The target is a substrate-binding domain-containing protein from Gammaproteobacteria, and the sequence used here may be just one domain of it. The site is a mostly helical surface where hydrophobic and charged side chains lie together.

Target sequence: GHQRIALLGENNNQAFILQRRNGFLDALREAGLSDAWLRSVPATRRGGYQATLELLRLPEPPTAIITDCNTHGDGAAMALAHLGRLT

Starting antibody Fv: VH: QVQLVQSGAEVRKPGASTKVSCKASGYTFTKHYMHWVRQAPGQGLEWMGIILPANGKTTYAQKLQGRVTMTRDTSTSTVYMELSSLRSEDTAVYYCARENYDKATGEIFLDYWGQGTLVTVSS VL: QSVLTQPSSVSGTPGQRVTISCSGSSSDIIDDGVNWYQQLPGTAPKLLIYGNNLRPSGVPDRFSGSKSGTSASLAISGLQSEDEADYYCAAWDFDFFRWVFGGGTKLTVL

Computed backbone of the complex, before any changes:
Amino acid sequence: GHQRIALLGENNNQAFILQRRNGFLDALREAGLSDAWLRSVPATRRGGYQATLELLRLPEPPTAIITDCNTHGDGAAMALAHLGRLT
Amino acid sequence: QVQLVQSGAEVRKPGASTKVSCKASGYTFTKHYMHWVRQAPGQGLEWMGIILPANGKTTYAQKLQGRVTMTRDTSTSTVYMELSSLRSEDTAVYYCARENYDKATGEIFLDYWGQGTLVTVSS
Amino acid sequence: QSVLTQPSSVSGTPGQRVTISCSGSSSDIIDDGVNWYQQLPGTAPKLLIYGNNLRPSGVPDRFSGSKSGTSASLAISGLQSEDEADYYCAAWDFDFFRWVFGGGTKLTVL
């Protein structure tokens, strides 16, 4: 059911990273969903944290966030906790 | 006004456990991480771990992994730190500290601290 | 693992400006945003500076922070006798998901 889905992807050009990104984009296209919340960030907890803070400040923030690695996930969770979005 | 009030001083023998409480007031308890930091006599500050009261998720300092447990009770706005298998080097003042962040920059800091709880481990 | 290193002590006389350094093992830990905490004798630490140079409400502007490369600094201008305390730099290490504290600096007001 989510309409605005973010992906925090690694910001390098390794083949599996690009394949993962393209798979996500294909899934969005098949579902008729926007890619406006795709972010390429360093594979660090800081990267996930700052990207998530930025995304949630948008006029139309994402309703779901998908992370491509544990470090992005940990950073995103901290940002969500600060914004009072974790339960 | 934000307040963190900790339980009183304790004396324990080596091998025992201690459980220190930290009661929060003056803010939304579930919206802020809580940290535990200890300070041995005459020494610096040592981070012990972090808990998010909303869901109870924790991360502990690697050197304390296996001996420390942090929990919370949202109905009383209280965080607990339990340290087991106590040694003389665990003698310290134990502090809880509330995490906050700057909305504009994302910068993270510990803005309010409890008064500290002295735990003495002596044979 | 990230490390923050401080001198063990500094001293100054009333009215002087003193600085306390905080050297990081890399620029990454300094770029994570250095906090400074004051600990008066027998009390809990109190936040003075966060994000290297930001001052929370209620902290006098004679306390200031800065960074350069792998170092952060706390400056105290107009030194007062009540500034005699231990001062700790600290940073949240995102890579290891923990707070890193410097060893502390004892400030003596002569």
């Amino acid at each position: 059911g989510h309409q605005r889905i973010a992906l925090l992807g690694e910001n390098n050009n390794q083949a599996f990273i690009l394949q993962r990104r393209n798979g996500f984009l294909d899934a969005l296209r098949e579902a008729g969903l926007s890619d406006a919340w795709l972010r390429s960030v360093p594979a660090t907890r800081r990267g996930g944290y700052q990207a998530t803070l930025e995304l949630l400040r948008l006029p139309e923030p994402p309703t779901a966030i998908i992370t491509d690695c544990n470090t992005h996930g940990d950073g995103a969770a901290m940002a969500l906790a600060h914004l009072g979005r974790l339960t | 006004q934000v307040q963190l009030v900790q339980s009183g001083a304790e004396v324990r023998k080596p091998g025992a456990s201690t459980k220190v409480s930290c009661k929060a007031s003056g803010y939304t308890f579930t919206k802020h991480y809580m940290h535990w930091v200890r300070q041995a006599p005459g020494q610096g500050l040592e981070w012990m771990g972090i808990i998010l009261p909303a869901n109870g998720k924790t991360t502990y300092a690697q050197k304390l992994q296996g001996r420390v447990t942090m929990t919370r009770d949202t109905s009383t706005s209280t965080v607990y730190m339990e340290l087991s298998s106590l040694r003389s080097e665990d003698t310290a003042v134990y502090y809880c500290a509330r995490e906050n962040y700057d909305k504009a920059t994302g910068e993270i800091f510990l803005d309010y601290w409890g008064q500290g709880t002295l735990v003495t481990v002596s044979s | 693992q990230s490390v923050l290193t401080q001198p063990s002590s500094v001293s100054g006389t009333p009215g002087q400006r003193v600085t306390i350094s905080c050297s990081g093992s890399s620029s990454d830990i300094i770029d994570d945003g250095v906090n400074w905490y004051q600990q008066l004798p027998g009390t809990a630490p109190k936040l003075l500076i966060y994000g290297n140079n930001l001052r929370p409400s209620g902290v006098p502007d004679r306390f200031s922070g800065s960074k350069s490369g792998t170092s952060a600094s706390l400056a105290i201008s107009g030194l007062q006798s009540e500034d005699e305390a231990d001062y700790y730099c600290a940073a949240w290490d995102f890579d290891f998901f923990r707070w890193v504290f410097g060893g502390g600096t004892k400030l003596t007001v002569l």

All structures and binding effects described here were computed, not measured in a laboratory. HC and LC mark the antibody's heavy and light chains, each numbered sequentially, and residues without either label belong to the target.

At the start, the HC loops covered Y49, R57, M78, A81, H82 and L86, while the LC loops met R45, R46, Y49 and M78. The starting Fv served as the first lead, and each step was compared with the current lead.

Step 1 made the substitution LC F94L in CDR-L3, where the phenylalanine had rested against R45, R46 and Y49. Predicted affinity increased greatly, and the variant became the current lead. The leucine kept R46 and Y49 but released R45. Elsewhere, HC K57 gained a salt bridge with D74, HC K103 reached L83, and HC Y33 traded its contact with H82 for a hydrogen bond to the M78 backbone, while HC G106 and HC I108 lost Y49. The smaller side chain probably let the whole Fv settle differently.

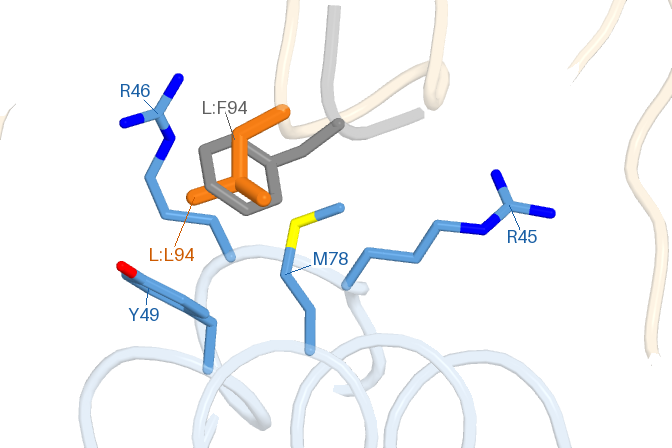
LC F94L beside target R45, R46, Y49 and M78, with the old side chain gray, the new one orange and target residues blue. Only one of the repeated predictions is pictured each time, with dashes for its possible hydrogen bonds; the discussion ignores those that don't recur across predictions.

Step 2 combined HC A54G+G106D. The alanine in CDR-H2 had only grazed L86, and the glycine in CDR-H3 had no stable contact. The pair was predicted to improve binding and was carried forward. HC G54 touched nothing steadily, but HC D106 formed a salt bridge with R57. HC Y101 also gained L83 and LC L94 a backbone hydrogen bond with R46, although HC Y33 lost its bond to M78. The new charge pair is a plausible cause, but neither substitution was tested alone.

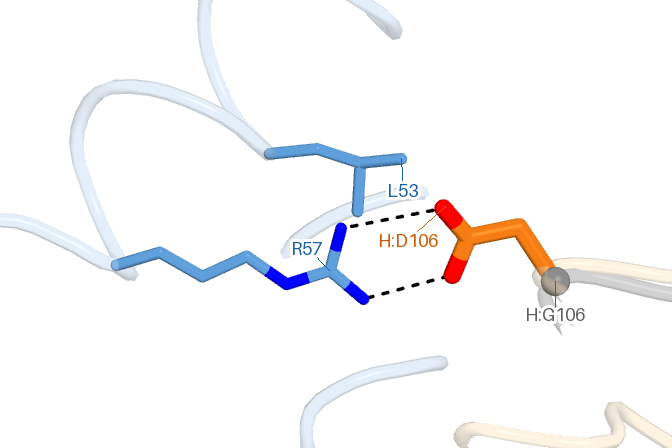
HC G106D with target L53 and R57.

Step 3 tried HC K31S in CDR-H1, replacing a lysine that only brushed A81. The variant ranked about the same and was not kept. Serine made equally little contact, suggesting that this peripheral position contributed little.

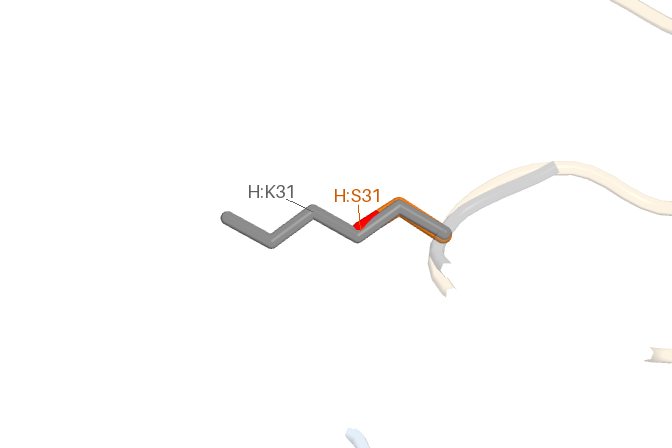
HC K31S, with no target residue near enough to draw.

Step 4 introduced HC Y101I+I108Y in CDR-H3. The tyrosine had hydrogen-bonded to R57 and lain against H82 and L83, and the isoleucine had also touched H82. This variant ranked far worse and was dropped. It could not be placed reliably on the target, so its contacts offered no explanation. Swapping an aromatic and a branched side chain may have spoiled the fit around H82.

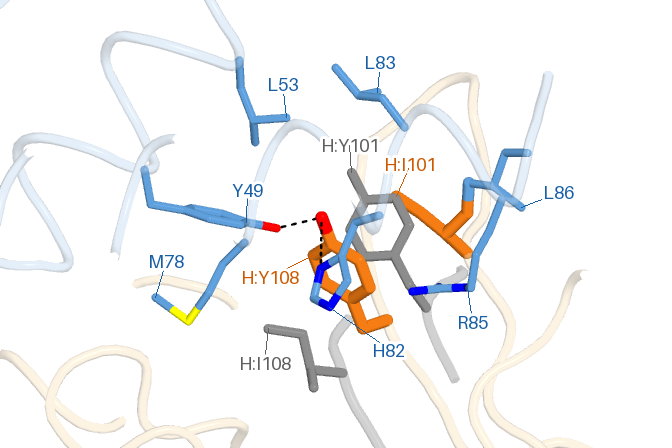
HC Y101I+I108Y with target Y49, L53, M78, H82, L83, R85 and L86.

Step 5 tested LC L54I, at a CDR-L2 position with no lasting target contact. Predicted affinity was essentially unchanged, and the lead stayed. The isoleucine also remained out of contact, and a backbone hydrogen bond gained between HC K103 and R57 brought no evident benefit.

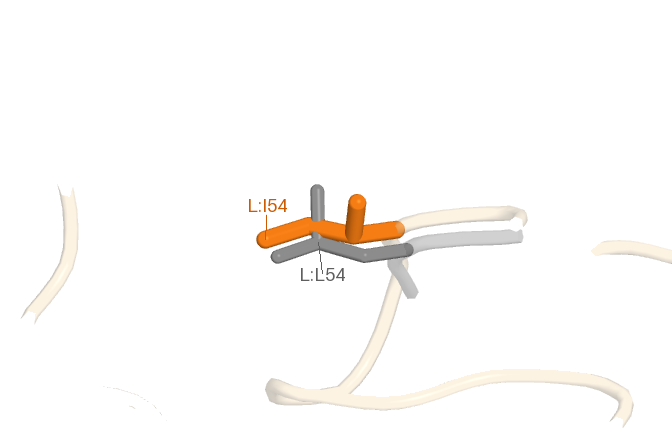
LC L54I, with no target residue within drawing range.

Step 6 paired HC Y101S + LC D32N, replacing the tyrosine that touched R57, H82 and L83 and a CDR-L1 aspartate salt-bridged to R46. The modelled interaction got much weaker, and the pair was discarded. Serine kept H82 and hydrogen-bonded to R85 but lost R57 and L83. Asparagine held R46 by a hydrogen bond only, and LC L94 lost its backbone bond to that arginine. Serine was probably too short to stand in for tyrosine, though either substitution could have contributed.

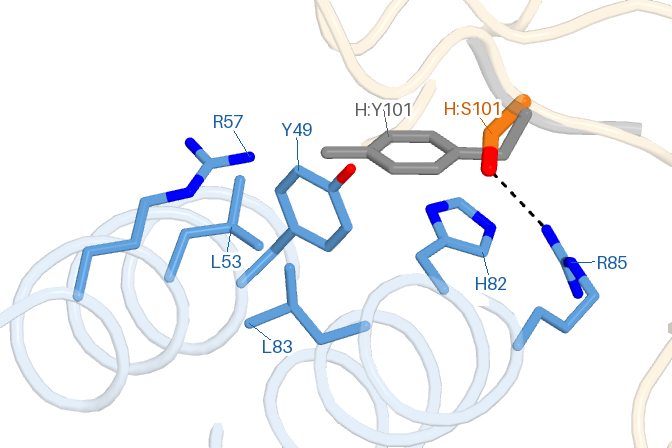
HC Y101S with target Y49, L53, R57, H82, L83 and R85.

Step 7 made HC D106I + LC F96W. The aspartate had paired with R57, while the CDR-L3 phenylalanine had scarcely reached R45. Predicted affinity decreased sharply, so neither was kept. Isoleucine only skimmed Y49, L53 and R57, and tryptophan stayed marginal. The hydrogen bonds from HC Y101 to R57 and LC L94 to R46 disappeared, although HC Y33 regained its bond to M78. Together with step 2, this suggested that R57 favors an acidic partner here.

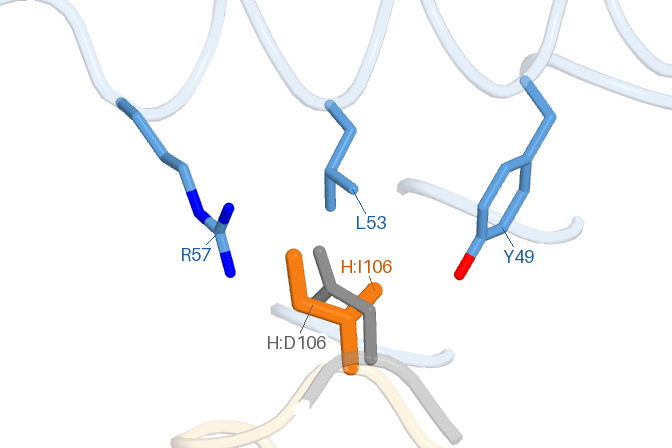
HC D106I with target Y49, L53 and R57.

Step 8 tried HC Y33D in CDR-H1, where the ring had leaned on M78. The substitution was predicted to impair binding severely and was rejected. The Fv adopted a different pose, with the aspartate salt-bridged to R57. A negative charge probably suited the hydrophobic M78 surface poorly, and the new salt bridge did not make up for the rearrangement.

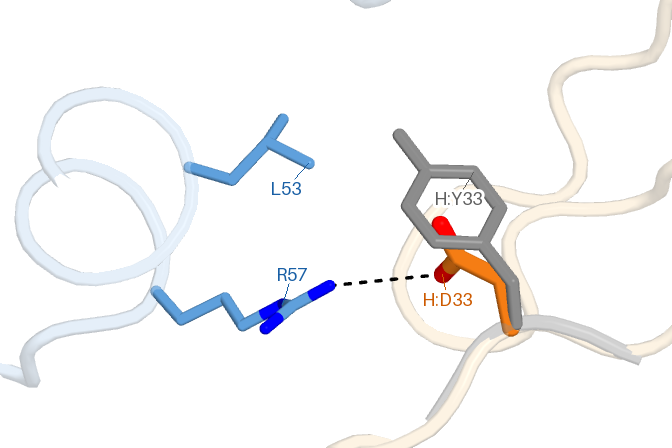
HC Y33D with target L53 and R57, showing the old binder superimposed on the new pose.

Step 9 combined HC Y33N + LC D32L, removing the ring on M78 and the aspartate paired with R46. The variant ranked level with the current lead, which was retained. Both new side chains made only faint contact. HC I50, HC L52 and HC N55 picked up M78, A77 and L86 respectively, while HC Y101 lost L83 and LC L94 its backbone bond to R46. Neighbors may have compensated for the missing ring, which suggests that charge was the larger problem in step 8.

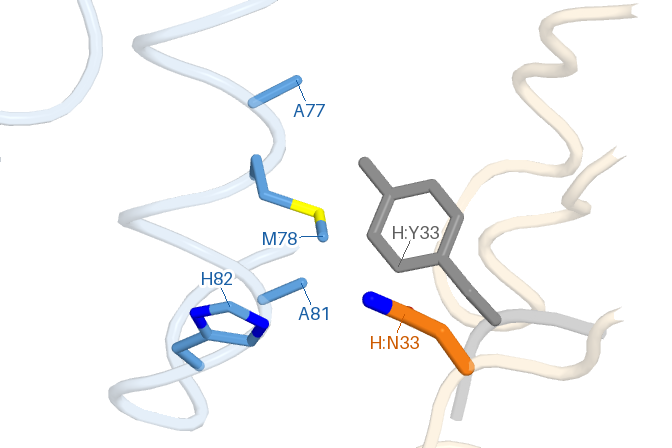
HC Y33N with target A77, M78, A81 and H82.

Step 10 introduced LC D32Q+W92F. The aspartate had formed its salt bridge with R46, and the CDR-L3 tryptophan had rested on M78. The modelled interaction got stronger, making this the current lead. Glutamine had no stable contact, while phenylalanine stayed on M78. HC Y33 recovered its hydrogen bond to the M78 backbone, and LC L94 lost its bond to R46. A smaller ring may have fitted the methionine better, but the two effects were not separated. The LC D32 salt bridge was evidently dispensable.

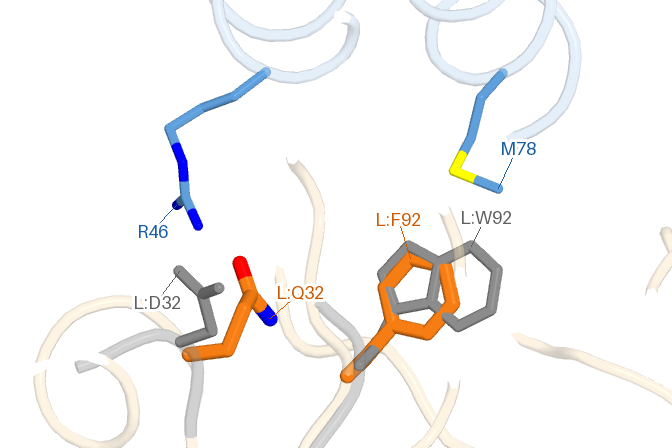
LC W92F+D32Q with target R46 and M78.

Step 11 tested HC Y101L + LC F92W, replacing the tyrosine on R57, H82 and L83 and the phenylalanine on M78. The variant ranked much worse and was set aside. Leucine retained only H82, while the restored tryptophan still touched M78. Leucine's shorter reach and lack of a hydroxyl probably mattered, though undoing part of step 10 may have added to the cost.

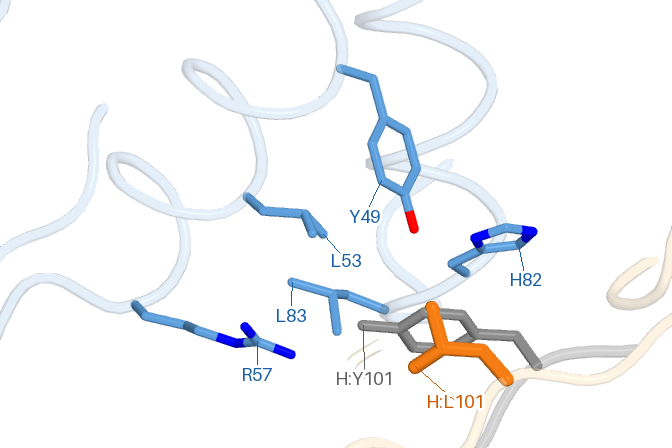
HC Y101L with target Y49, L53, R57, H82 and L83.

Step 12 made HC I50L+A104D. The isoleucine had lightly touched M78, and the CDR-H3 alanine had no steady partner. Predicted affinity hardly moved, and the lead stood. Neither new residue engaged the target. HC K103 exchanged its L83 contact for a backbone hydrogen bond to R57, and LC L94 regained its bond to R46. The added acid found no partner, which may explain why it offered nothing.

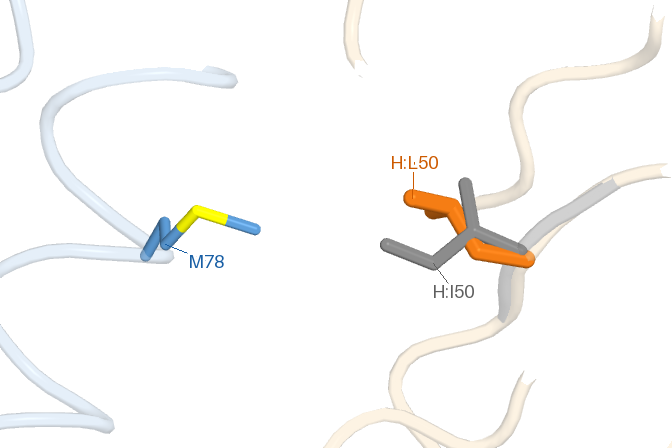
HC I50L with target M78.

Step 13 paired HC K103S + LC L54I. The lysine had lain against L83, and the leucine was out of contact. No real change in binding was predicted, and the pair was not adopted. Serine merely brushed R57 and isoleucine again had no partner, so the lysine's contact with L83 appeared to be optional.

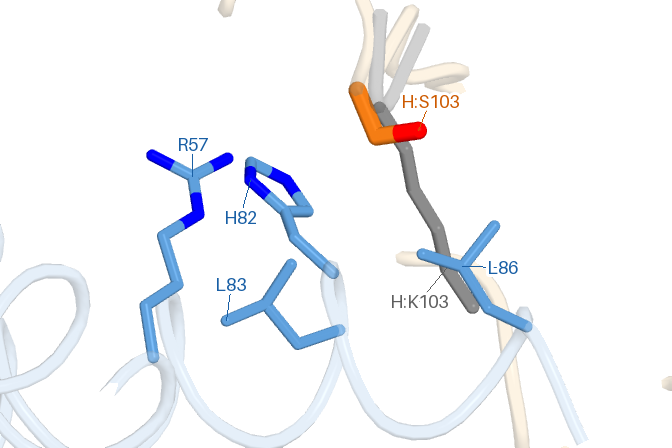
HC K103S with target R57, H82, L83 and L86.

Step 14 tried HC Y101F+I108Y. Both old residues had touched H82, with the tyrosine also reaching R57 and L83. Predicted affinity decreased, and the lead was unchanged. Phenylalanine kept only H82. The new tyrosine spread over Y49, M78 and H82, while LC F97 lost D74. Broader packing at HC 108 apparently could not offset the missing hydroxyl at HC 101, or the added bulk was itself a burden.

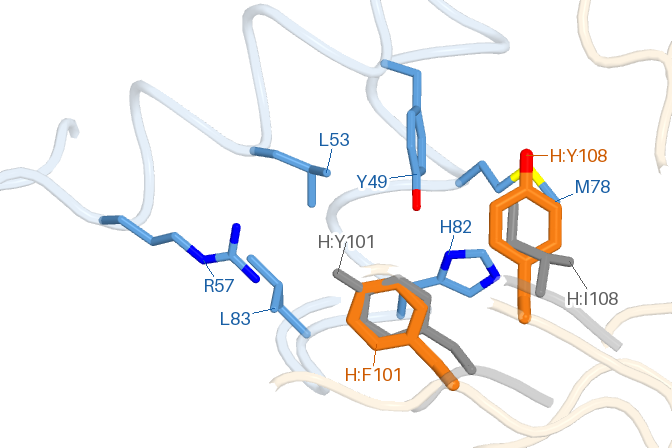
HC Y101F+I108Y with target Y49, L53, R57, M78, H82 and L83.

Step 15 introduced LC F96Y+F97E in CDR-L3. LC F96 had grazed R45, whereas LC F97 had nestled against R45, D74 and M78. The pair was predicted to impair binding and was dropped. Tyrosine remained marginal. Glutamate kept M78 and formed a salt bridge with R45, but also sat close to D74. HC Y33 traded its M78 hydrogen bond for contact with H82, and HC L52 lost L86. Repulsion from D74 and the loss of the ring may have outweighed the salt bridge.

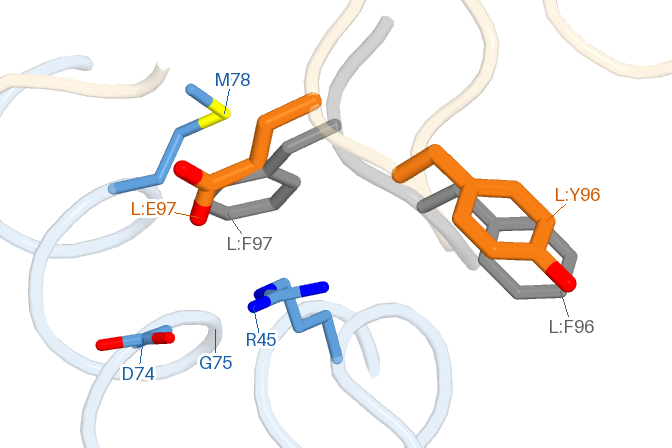
LC F97E+F96Y with target R45, D74, G75 and M78.

Step 16 combined HC Y101F + LC L94F, changing the tyrosine on R57, H82 and L83 and the leucine on R46 and Y49. The modelled interaction got weaker, so the lead was retained. HC F101 touched L53 and H82 but lost R57 and L83. LC F94 added R45 and M78, yet neighboring LC D95 lost its packing and salt bridge with R46. As step 1 also suggested, this ring may crowd the interface, although the missing HC hydroxyl could share the blame.

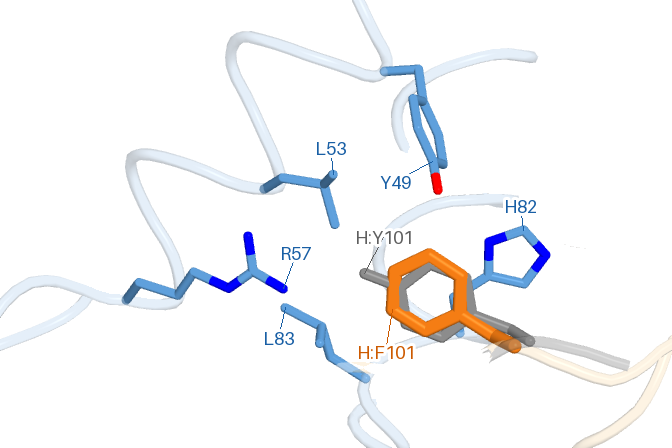
HC Y101F with target Y49, L53, R57, H82 and L83.

The best design overall was the lead from step 10, carrying HC A54G+G106D and LC D32Q+W92F+F94L. It ranked far better than the starting Fv, and its interface was modelled with confidence.

Final antibody Fv: VH: QVQLVQSGAEVRKPGASTKVSCKASGYTFTKHYMHWVRQAPGQGLEWMGIILPGNGKTTYAQKLQGRVTMTRDTSTSTVYMELSSLRSEDTAVYYCARENYDKATDEIFLDYWGQGTLVTVSS VL: QSVLTQPSSVSGTPGQRVTISCSGSSSDIIDQGVNWYQQLPGTAPKLLIYGNNLRPSGVPDRFSGSKSGTSASLAISGLQSEDEADYYCAAFDLDFFRWVFGGGTKLTVL

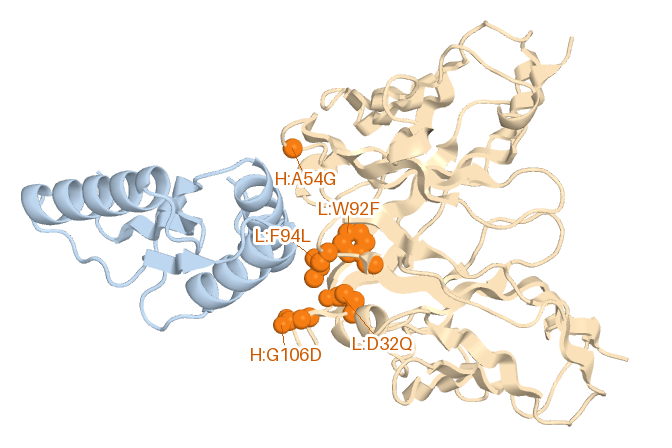
The whole final complex, with the target pale blue, the binder pale orange and side chains that differ from the start as orange spheres.

For this target, the predictions favored polar partners for R57 and well-fitted hydrophobic cover over Y49, M78 and H82. R57 was best served by aspartate at HC 106 and tyrosine at HC 101, whose ring also covered H82 and L83. Every variant lacking that tyrosine ranked worse, although each carried a second substitution. Leucine suited LC 94 against R46 and Y49, and phenylalanines at LC 92 and LC 97 joined HC Y33 around M78. HC E99 and HC I108 on H82, HC L52 on L86, HC K57 on D74, and LC D95 on R45 and R46 completed the core, while LC 32 needed no salt bridge.

The predictions argued against acids beside M78 or D74, at HC 33 or LC 97, and against a hydrophobic replacement at HC 106. They also disfavored the larger ring at LC 94 and, less certainly, extra bulk at LC 92 and HC 108. An added salt bridge or wider packing was predicted to help only when the surrounding interface could accommodate it.